# Nanobody mutations against a Nocardioides winged helix-turn-helix domain-containing protein

Target, the Nocardioides protein: MPRIARPDLPDVVEQAVEVFGARVRVALLRALNEHGPCTKAELHRLLGGSEANLHTHLMALEQAGVVRADPPRSDESGPVIRRYTVEHGQVEVLLEALGQAVRAPR

Starting nanobody, numbered sequentially: QVQLQESGGGLVQAGGSLRLSCVASGRTVNNNFDVWFRQAPGKERKFVAAIFKDYTIYAESVKGRFTISRDNAKNTVHLQMNSLKPEDTAVYYCHSYDPARRAAYWGKGTQVTVSS

Co-folded model of the target and the binder:
Amino acid sequence: MPRIARPDLPDVVEQAVEVFGARVRVALLRALNEHGPCTKAELHRLLGGSEANLHTHLMALEQAGVVRADPPRSDESGPVIRRYTVEHGQVEVLLEALGQAVRAPR
Amino acid sequence: QVQLQESGGGLVQAGGSLRLSCVASGRTVNNNFDVWFRQAPGKERKFVAAIFKDYTIYAESVKGRFTISRDNAKNTVHLQMNSLKPEDTAVYYCHSYDPARRAAYWGKGTQVTVSS
Repeated sequence: MPRIARPDLPDVVEQAVEVFGARVRVALLRALNEHGPCTKAELHRLLGGSEANLHTHLMALEQAGVVRADPPRSDESGPVIRRYTVEHGQVEVLLEALGQAVRAPR
Repeated sequence: QVQLQESGGGLVQAGGSLRLSCVASGRTVNNNFDVWFRQAPGKERKFVAAIFKDYTIYAESVKGRFTISRDNAKNTVHLQMNSLKPEDTAVYYCHSYDPARRAAYWGKGTQVTVSS
């Protein structure tokens, strides 16, 4: 529970902090940029740690739109092996939002 | 399915203006991150401007010259480009990210050519 007043940041800036403020999430993005499309098992082999923890971080990155699962999540049933890729467009949006928030006002 | 279509590109002399539009069809939520990117020949696609609700973001190279806006009634995002320079020559792409659906969409692009 934070002990300071919560500033009224734009939602895009809060999302950027959520993505880039976690070492594992940055490491996942770096691994995907370096190795291209990866399965969760391949990312786990590259980064270590628990698969449950990795899954949690991947879902958060997907929620923020900075990674995409292929095949996409849908109402399809059954076990599916997914490969994850970086959504460079959304990464750029969050980086720009964070940068401008840190340097404001001009 | 959401489809994005850019328009308004063309050939213009340096110092001139163009207004780009990006029309979304199939869109059901107004809380998307709407973004313009551009790609010059042989270069990576680069961020230009973004709008999310009332928050706008501009690349430093276009700040003060370009203005992004959104018309929610028409599901359209605009990029007003003033004081155009030859360095602005690129294919301009609109991009929309829908956080509710966890889906990103790209338009096909519109060519902007600024002659000296």

All structures and changes in binding described here were predicted by computation, not measured.

## The three binder loops

Step 1, p.Phe52Tyr in CDR2, came out far ahead of the starting design in the prediction and became the reference. The phenylalanine had rested against target Asp11, whereas the tyrosine only grazed Asp11, Val12 and Gln15. Elsewhere, binder Phe33 and Phe47 reached target Val93, and the backbone of binder Thr56 hydrogen-bonded to target Gln100. The gain may have come from better seating overall.

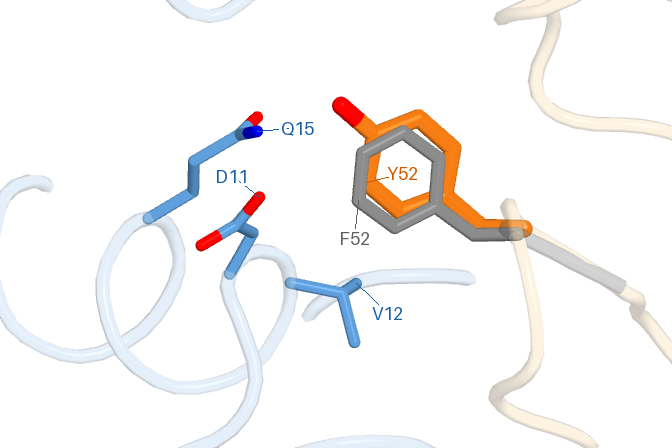
p.Phe52Tyr beside target Asp11, Val12 and Gln15, with the old side chain gray, the new one orange and target residues blue. Dashes in these pictures mark polar contacts in a single prediction; some don't hold up in repeat predictions, and the text doesn't count them.

Step 2 combined p.Val35Tyr in CDR1 with p.Arg102Thr in CDR3 and was expected to be a much weaker binder, so the reference stayed. Val35 had touched target Val93, while Arg102 had formed a salt bridge to target Glu62 and a hydrogen bond to Gln63. The variant could not be placed reliably, and either added bulk or lost charge could have been responsible.

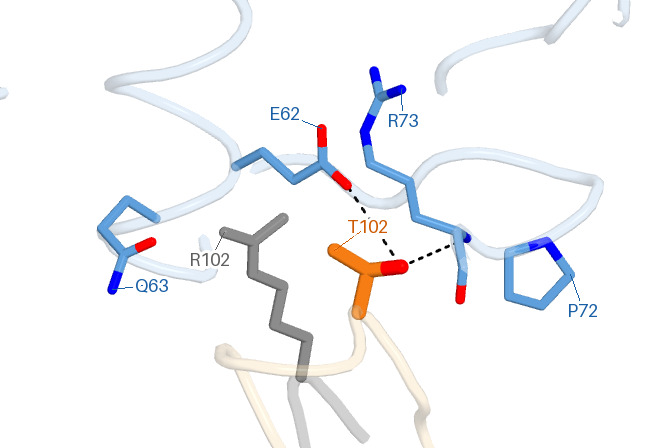
p.Arg102Thr near target Glu62, Gln63 and Arg73.

With p.Tyr52Leu and p.Ile57Val, both in CDR2, step 3 fell far behind in the prediction. Leu52 lay against target Asp11 and Val12. Val57 kept target Glu96 and Ala97 but lost Gln100, as did the backbone of binder Tyr58. The hold on that helix seemed looser, though neither mutation could be singled out.

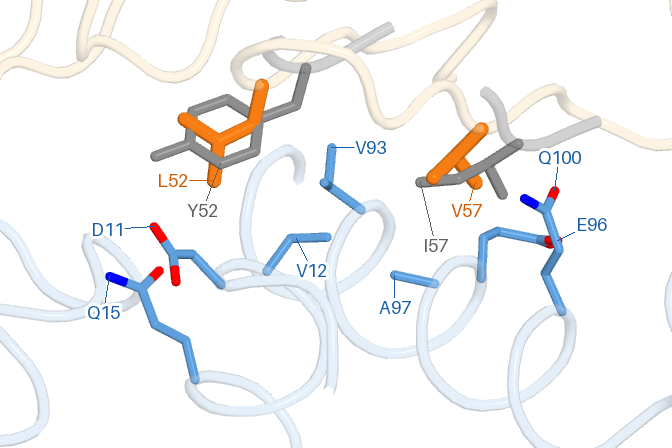
p.Tyr52Leu and p.Ile57Val with target Asp11, Val12, Glu96, Ala97 and Gln100.

Step 4, p.Ile57Thr alone, was also expected to be a much weaker binder. Isoleucine had covered target Glu96, Ala97 and Gln100, and with threonine no dependable arrangement emerged. A smaller, polar side chain probably could not shield the methyl and methylene groups of that helix.

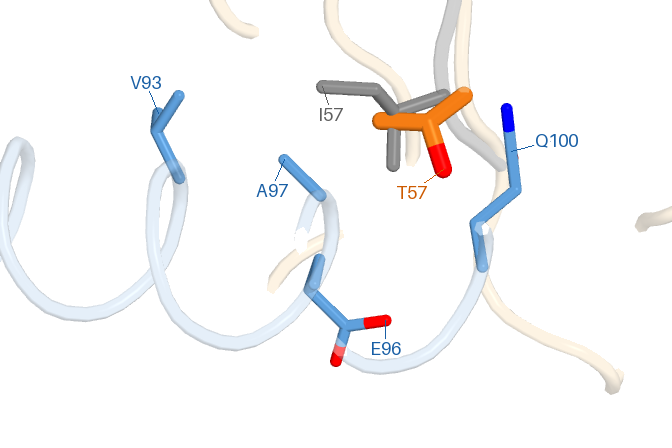
p.Ile57Thr, overlaid on the earlier design's pose, near target Glu96, Ala97 and Gln100.

Step 5 paired p.Ile57Val with p.Ala104Pro in CDR3 and came out behind in the prediction. Valine kept isoleucine's partners this time, and proline sat closer to target Glu87 than alanine had. However, binder Phe37 lost target Glu92, and binder Tyr97 lost target Gln90. Both valine variants had now trailed, but each carried another mutation.

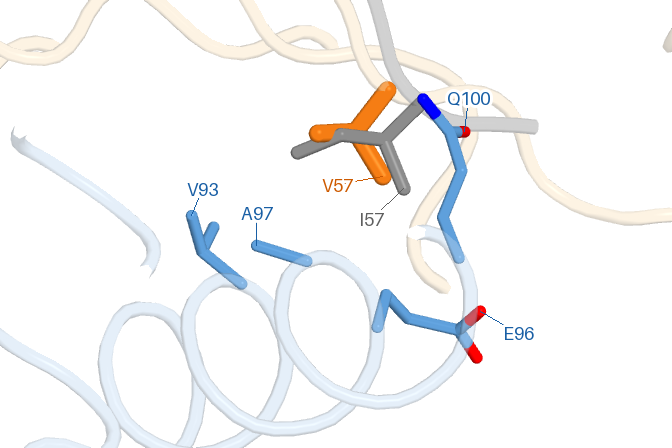
p.Ile57Val facing target Val93, Glu96, Ala97 and Gln100.

A weaker binder was expected from step 6, p.Tyr58Leu in CDR2. Position 58 bonded to target Gln100 through its backbone, and leucine preserved that link. The neighbouring bond from binder Thr56 disappeared, suggesting that the tyrosine had helped shape the loop.

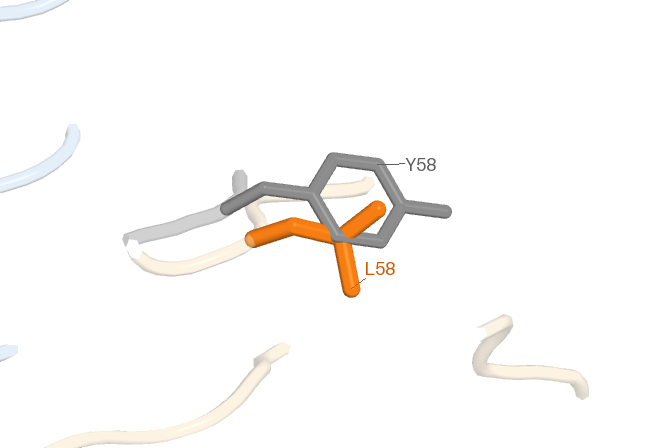
p.Tyr58Leu, with no target residue near enough to draw.

## Binder position 55 and CDR3

Step 7, p.Tyr55Asp in CDR2, came out behind in the prediction. The tyrosine had lain against target Pro10 and Val12 and hydrogen-bonded to Gln100. Aspartate kept the first two contacts and traded the Gln100 bond for bonds to the backbone of target Asp11 and Val12. Losing the ring and placing a negative charge beside Asp11 probably outweighed these.

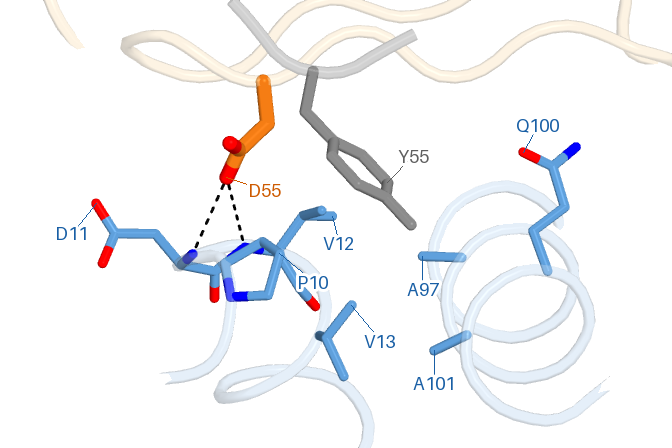
p.Tyr55Asp among target Pro10, Asp11, Val12 and Gln100.

In step 8, p.Tyr55Ile and p.Ala59Arg, both in CDR2, were expected to give a far weaker binder. Ile55 still met target Pro10 and Val12, but neither it nor binder Thr56 bonded to Gln100. Arg59, like the alanine, only brushed the target. Their separate effects remained unknown.

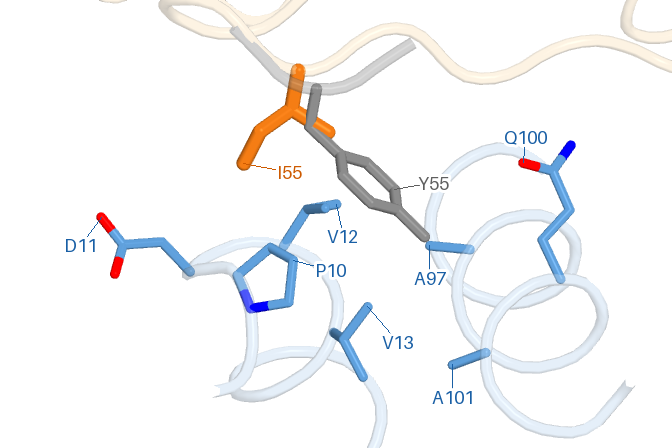
p.Tyr55Ile near target Pro10, Val12 and Gln100.

Step 9 made p.Arg101Tyr and p.Arg102Leu in CDR3, and the prediction put it behind. Position 101 had no consistent target contact before or after. Leu102 leaned on target Glu62 and Gln63 without arginine's salt bridge or hydrogen bond, a plausible cost that the paired mutations could not establish.

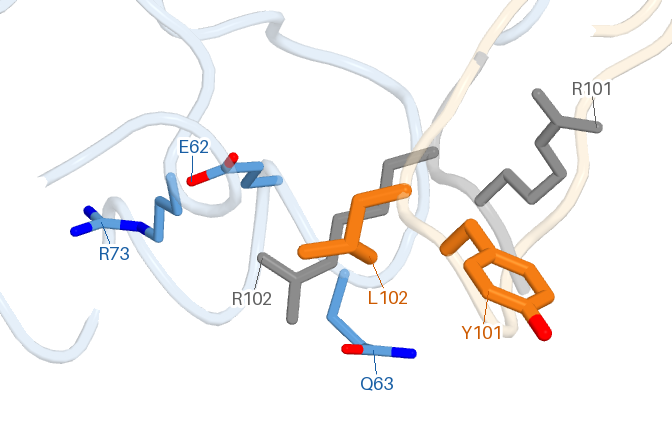
p.Arg101Tyr and p.Arg102Leu with target Glu62, Gln63 and Arg73.

Step 10, p.Arg102Glu, came out far behind in the prediction, and its position on the target was uncertain. Arginine had been near target Arg73, a like charge, but had also paired with Glu62. The result suggested that suiting the acidic residue mattered more than suiting the basic one.

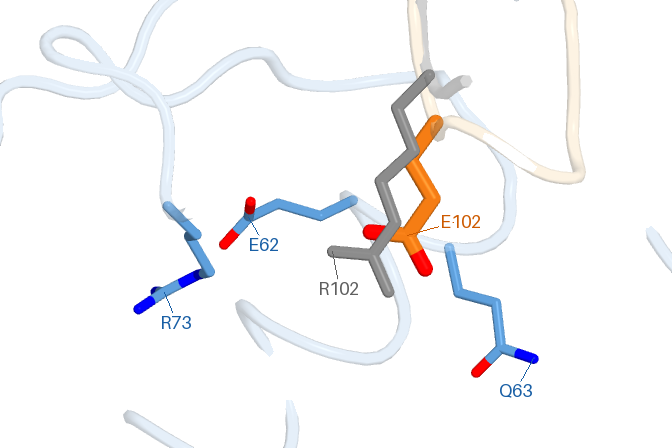
p.Arg102Glu near target Glu62, Gln63 and Arg73.

## CDR1 and the CDR2 surface

A much weaker binder was expected from step 11, p.Phe33Leu in CDR1. Phenylalanine had spanned target Val12 and Val93, which lie on different helices, while leucine touched only Val93. Reach across this gap appeared to matter more than hydrophobicity alone.

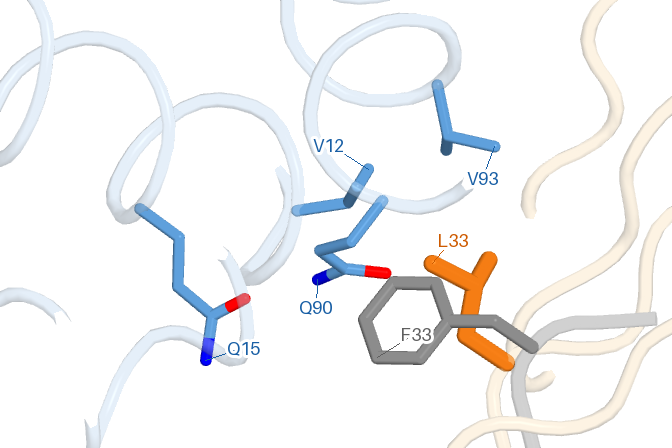
p.Phe33Leu with target Val12, Gln15, Gln90 and Val93.

Step 12, p.Tyr55Met, landed far behind in the prediction. Methionine retained target Val12 but lost Pro10 and the bond to Gln100, and binder Thr56 lost its Gln100 bond too. As with aspartate and isoleucine, the likely lesson was that tyrosine's broad, rigid ring was hard to replace.

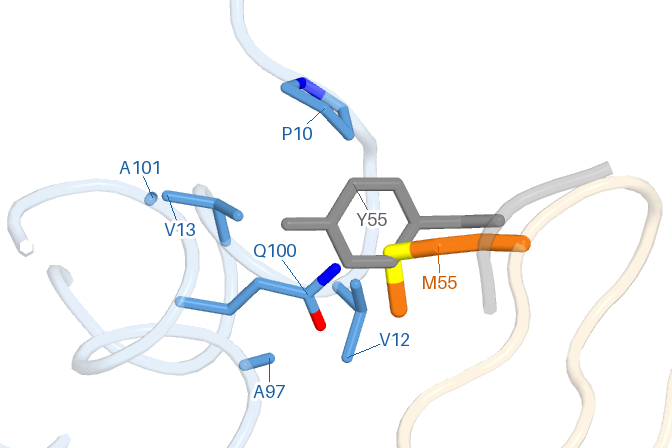
p.Tyr55Met near target Pro10, Val12 and Gln100.

Step 13, p.Lys53Phe in CDR2, was expected to be a weaker binder. Lysine had formed a salt bridge with target Asp11, whereas phenylalanine found no lasting partner, and binder Tyr58 lost its backbone bond to target Gln100. This acidic spot apparently favoured a positive charge.

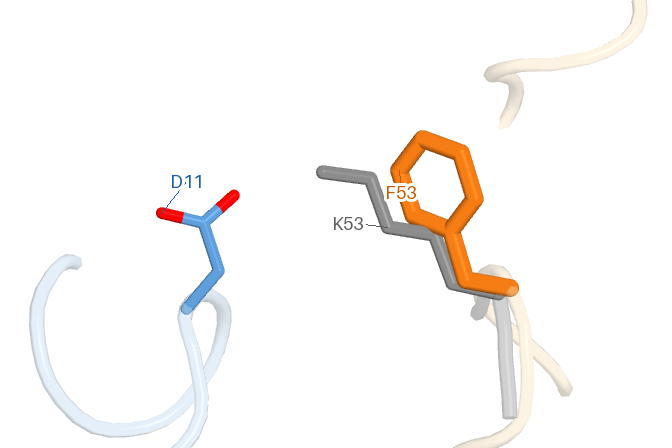
p.Lys53Phe beside target Asp11.

The prediction placed step 14, p.Tyr58Arg, behind. The backbone bond to target Gln100 gave way to a marginal contact. Together with the leucine result, this suggested an indirect, loop-supporting role for the tyrosine.

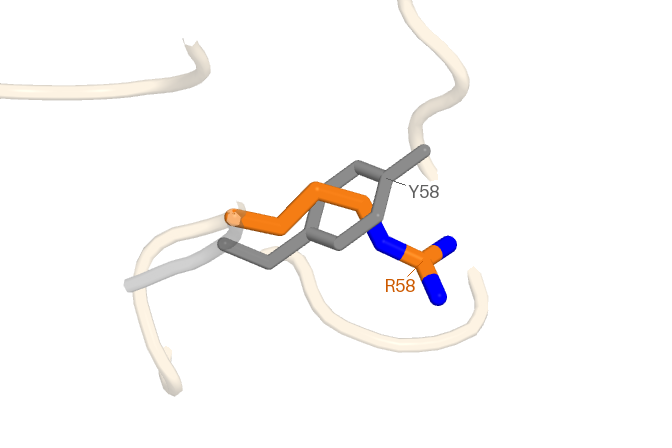
p.Tyr58Arg, with no target residue within drawing range.

Step 15, p.Phe33Arg, came out ahead in the prediction and became the reference. In place of phenylalanine's contacts with target Val12 and Val93, arginine hydrogen-bonded to Gln15, Gln90 and the Ala64 backbone, and lay against Gln90 and Leu94. Its long side chain apparently reached polar partners that neither phenylalanine nor leucine could satisfy. The gain came even though binder Arg102 lost its salt bridge to target Glu62.

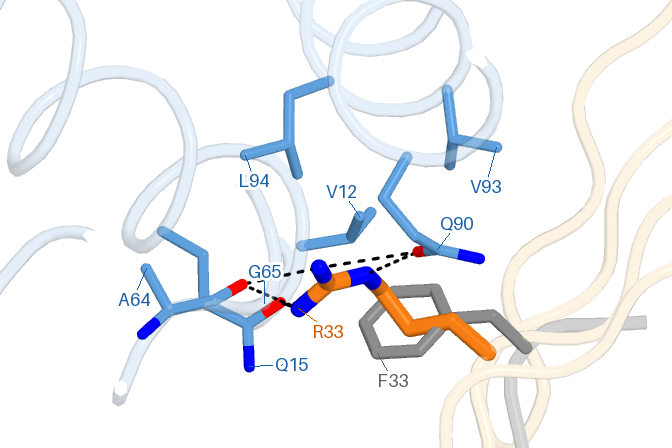
p.Phe33Arg among target Gln15, Ala64, Gln90 and Leu94.

## CDR3 and binder position 57

Step 16, p.Arg102Lys, came out about level in the prediction and was not kept. Arginine had rested on target Gln63 in this reference, while lysine rested on Glu62. A long, positive side chain seemed sufficient, whichever neighbour it touched.

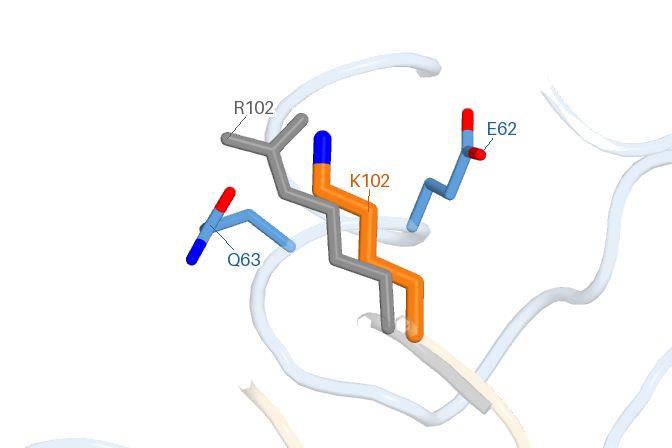
p.Arg102Lys next to target Glu62 and Gln63.

Step 17 combined p.Ile57Leu with p.Tyr97Trp in CDR3, was expected to be a stronger binder, and became the reference. Leu57 kept target Glu96, Ala97 and Gln100. Trp97 gave up tyrosine's hydrogen bond to the target Gln63 backbone but covered Gln63, Ala64, Gly65 and Gln90. Binder Lys63 gained a bond to target Gln100 as Tyr55 lost its own, and the binder Ala104 backbone bonded to target Glu87. The larger ring may have helped, but neither mutation was tested alone.

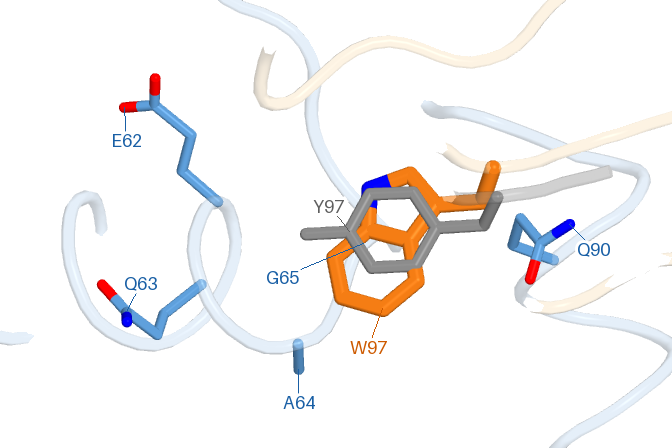
p.Tyr97Trp against target Gln63, Ala64, Gly65 and Gln90.

Step 18, p.Leu57Gly, fell far behind in the prediction. Glycine lost target Glu96 and Ala97 and scarcely reached Gln100, while binder Lys63 lost its bond there. Removing the side chain probably left the helix face uncovered and the loop more flexible.

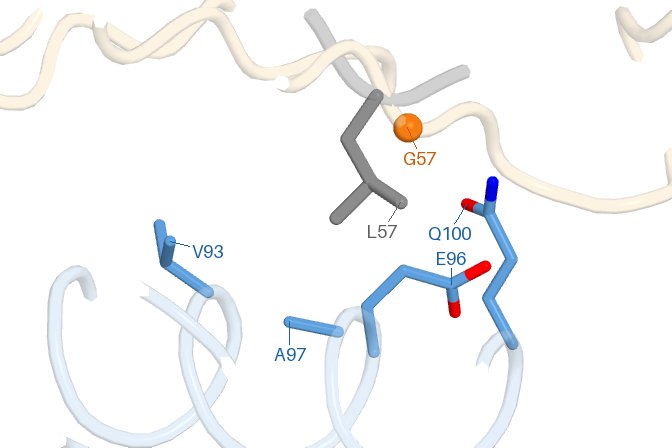
p.Leu57Gly opposite target Glu96, Ala97 and Gln100.

## The whole interface

The best design was the reference from step 17, carrying p.Phe33Arg, p.Phe52Tyr, p.Ile57Leu and p.Tyr97Trp. It came out far ahead of the start in the prediction, with a confidently modelled interface.

Its sequence: QVQLQESGGGLVQAGGSLRLSCVASGRTVNNNRDVWFRQAPGKERKFVAAIYKDYTLYAESVKGRFTISRDNAKNTVHLQMNSLKPEDTAVYYCHSWDPARRAAYWGKGTQVTVSS

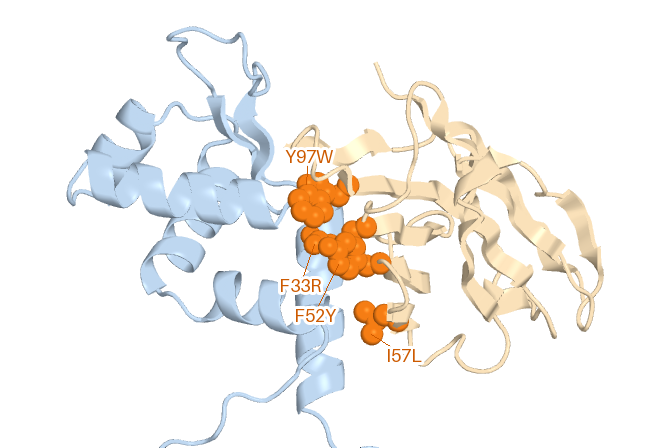
The whole final complex, with the target pale blue, the binder pale orange and side chains differing from the start as orange spheres.

Along the target helix from Gly89 to Gln100, the predictions favoured nonpolar cover, with leucine or isoleucine at binder position 57. Binder Val35, Phe37, Phe47 and Ala50 also lined this helix, although none was tested alone. Tyrosine was preferred at 58, whose backbone held target Gln100.

Around target Pro10, Asp11 and Val12, they favoured tyrosines at binder positions 52 and 55 and a positive lysine at 53. Between the helices, arginine was preferred at binder position 33, reaching target Gln15, Ala64 and Gln90. Beside target Glu62 to Gly65, they favoured arginine or lysine at binder position 102 and a large aromatic at 97, where tryptophan succeeded together with Leu57.

The predictions argued against glycine or threonine at binder position 57, leucine at 33, non-aromatic replacements at 55 or 58, removing the charge at 53, and acidic side chains near target Asp11 or Glu62.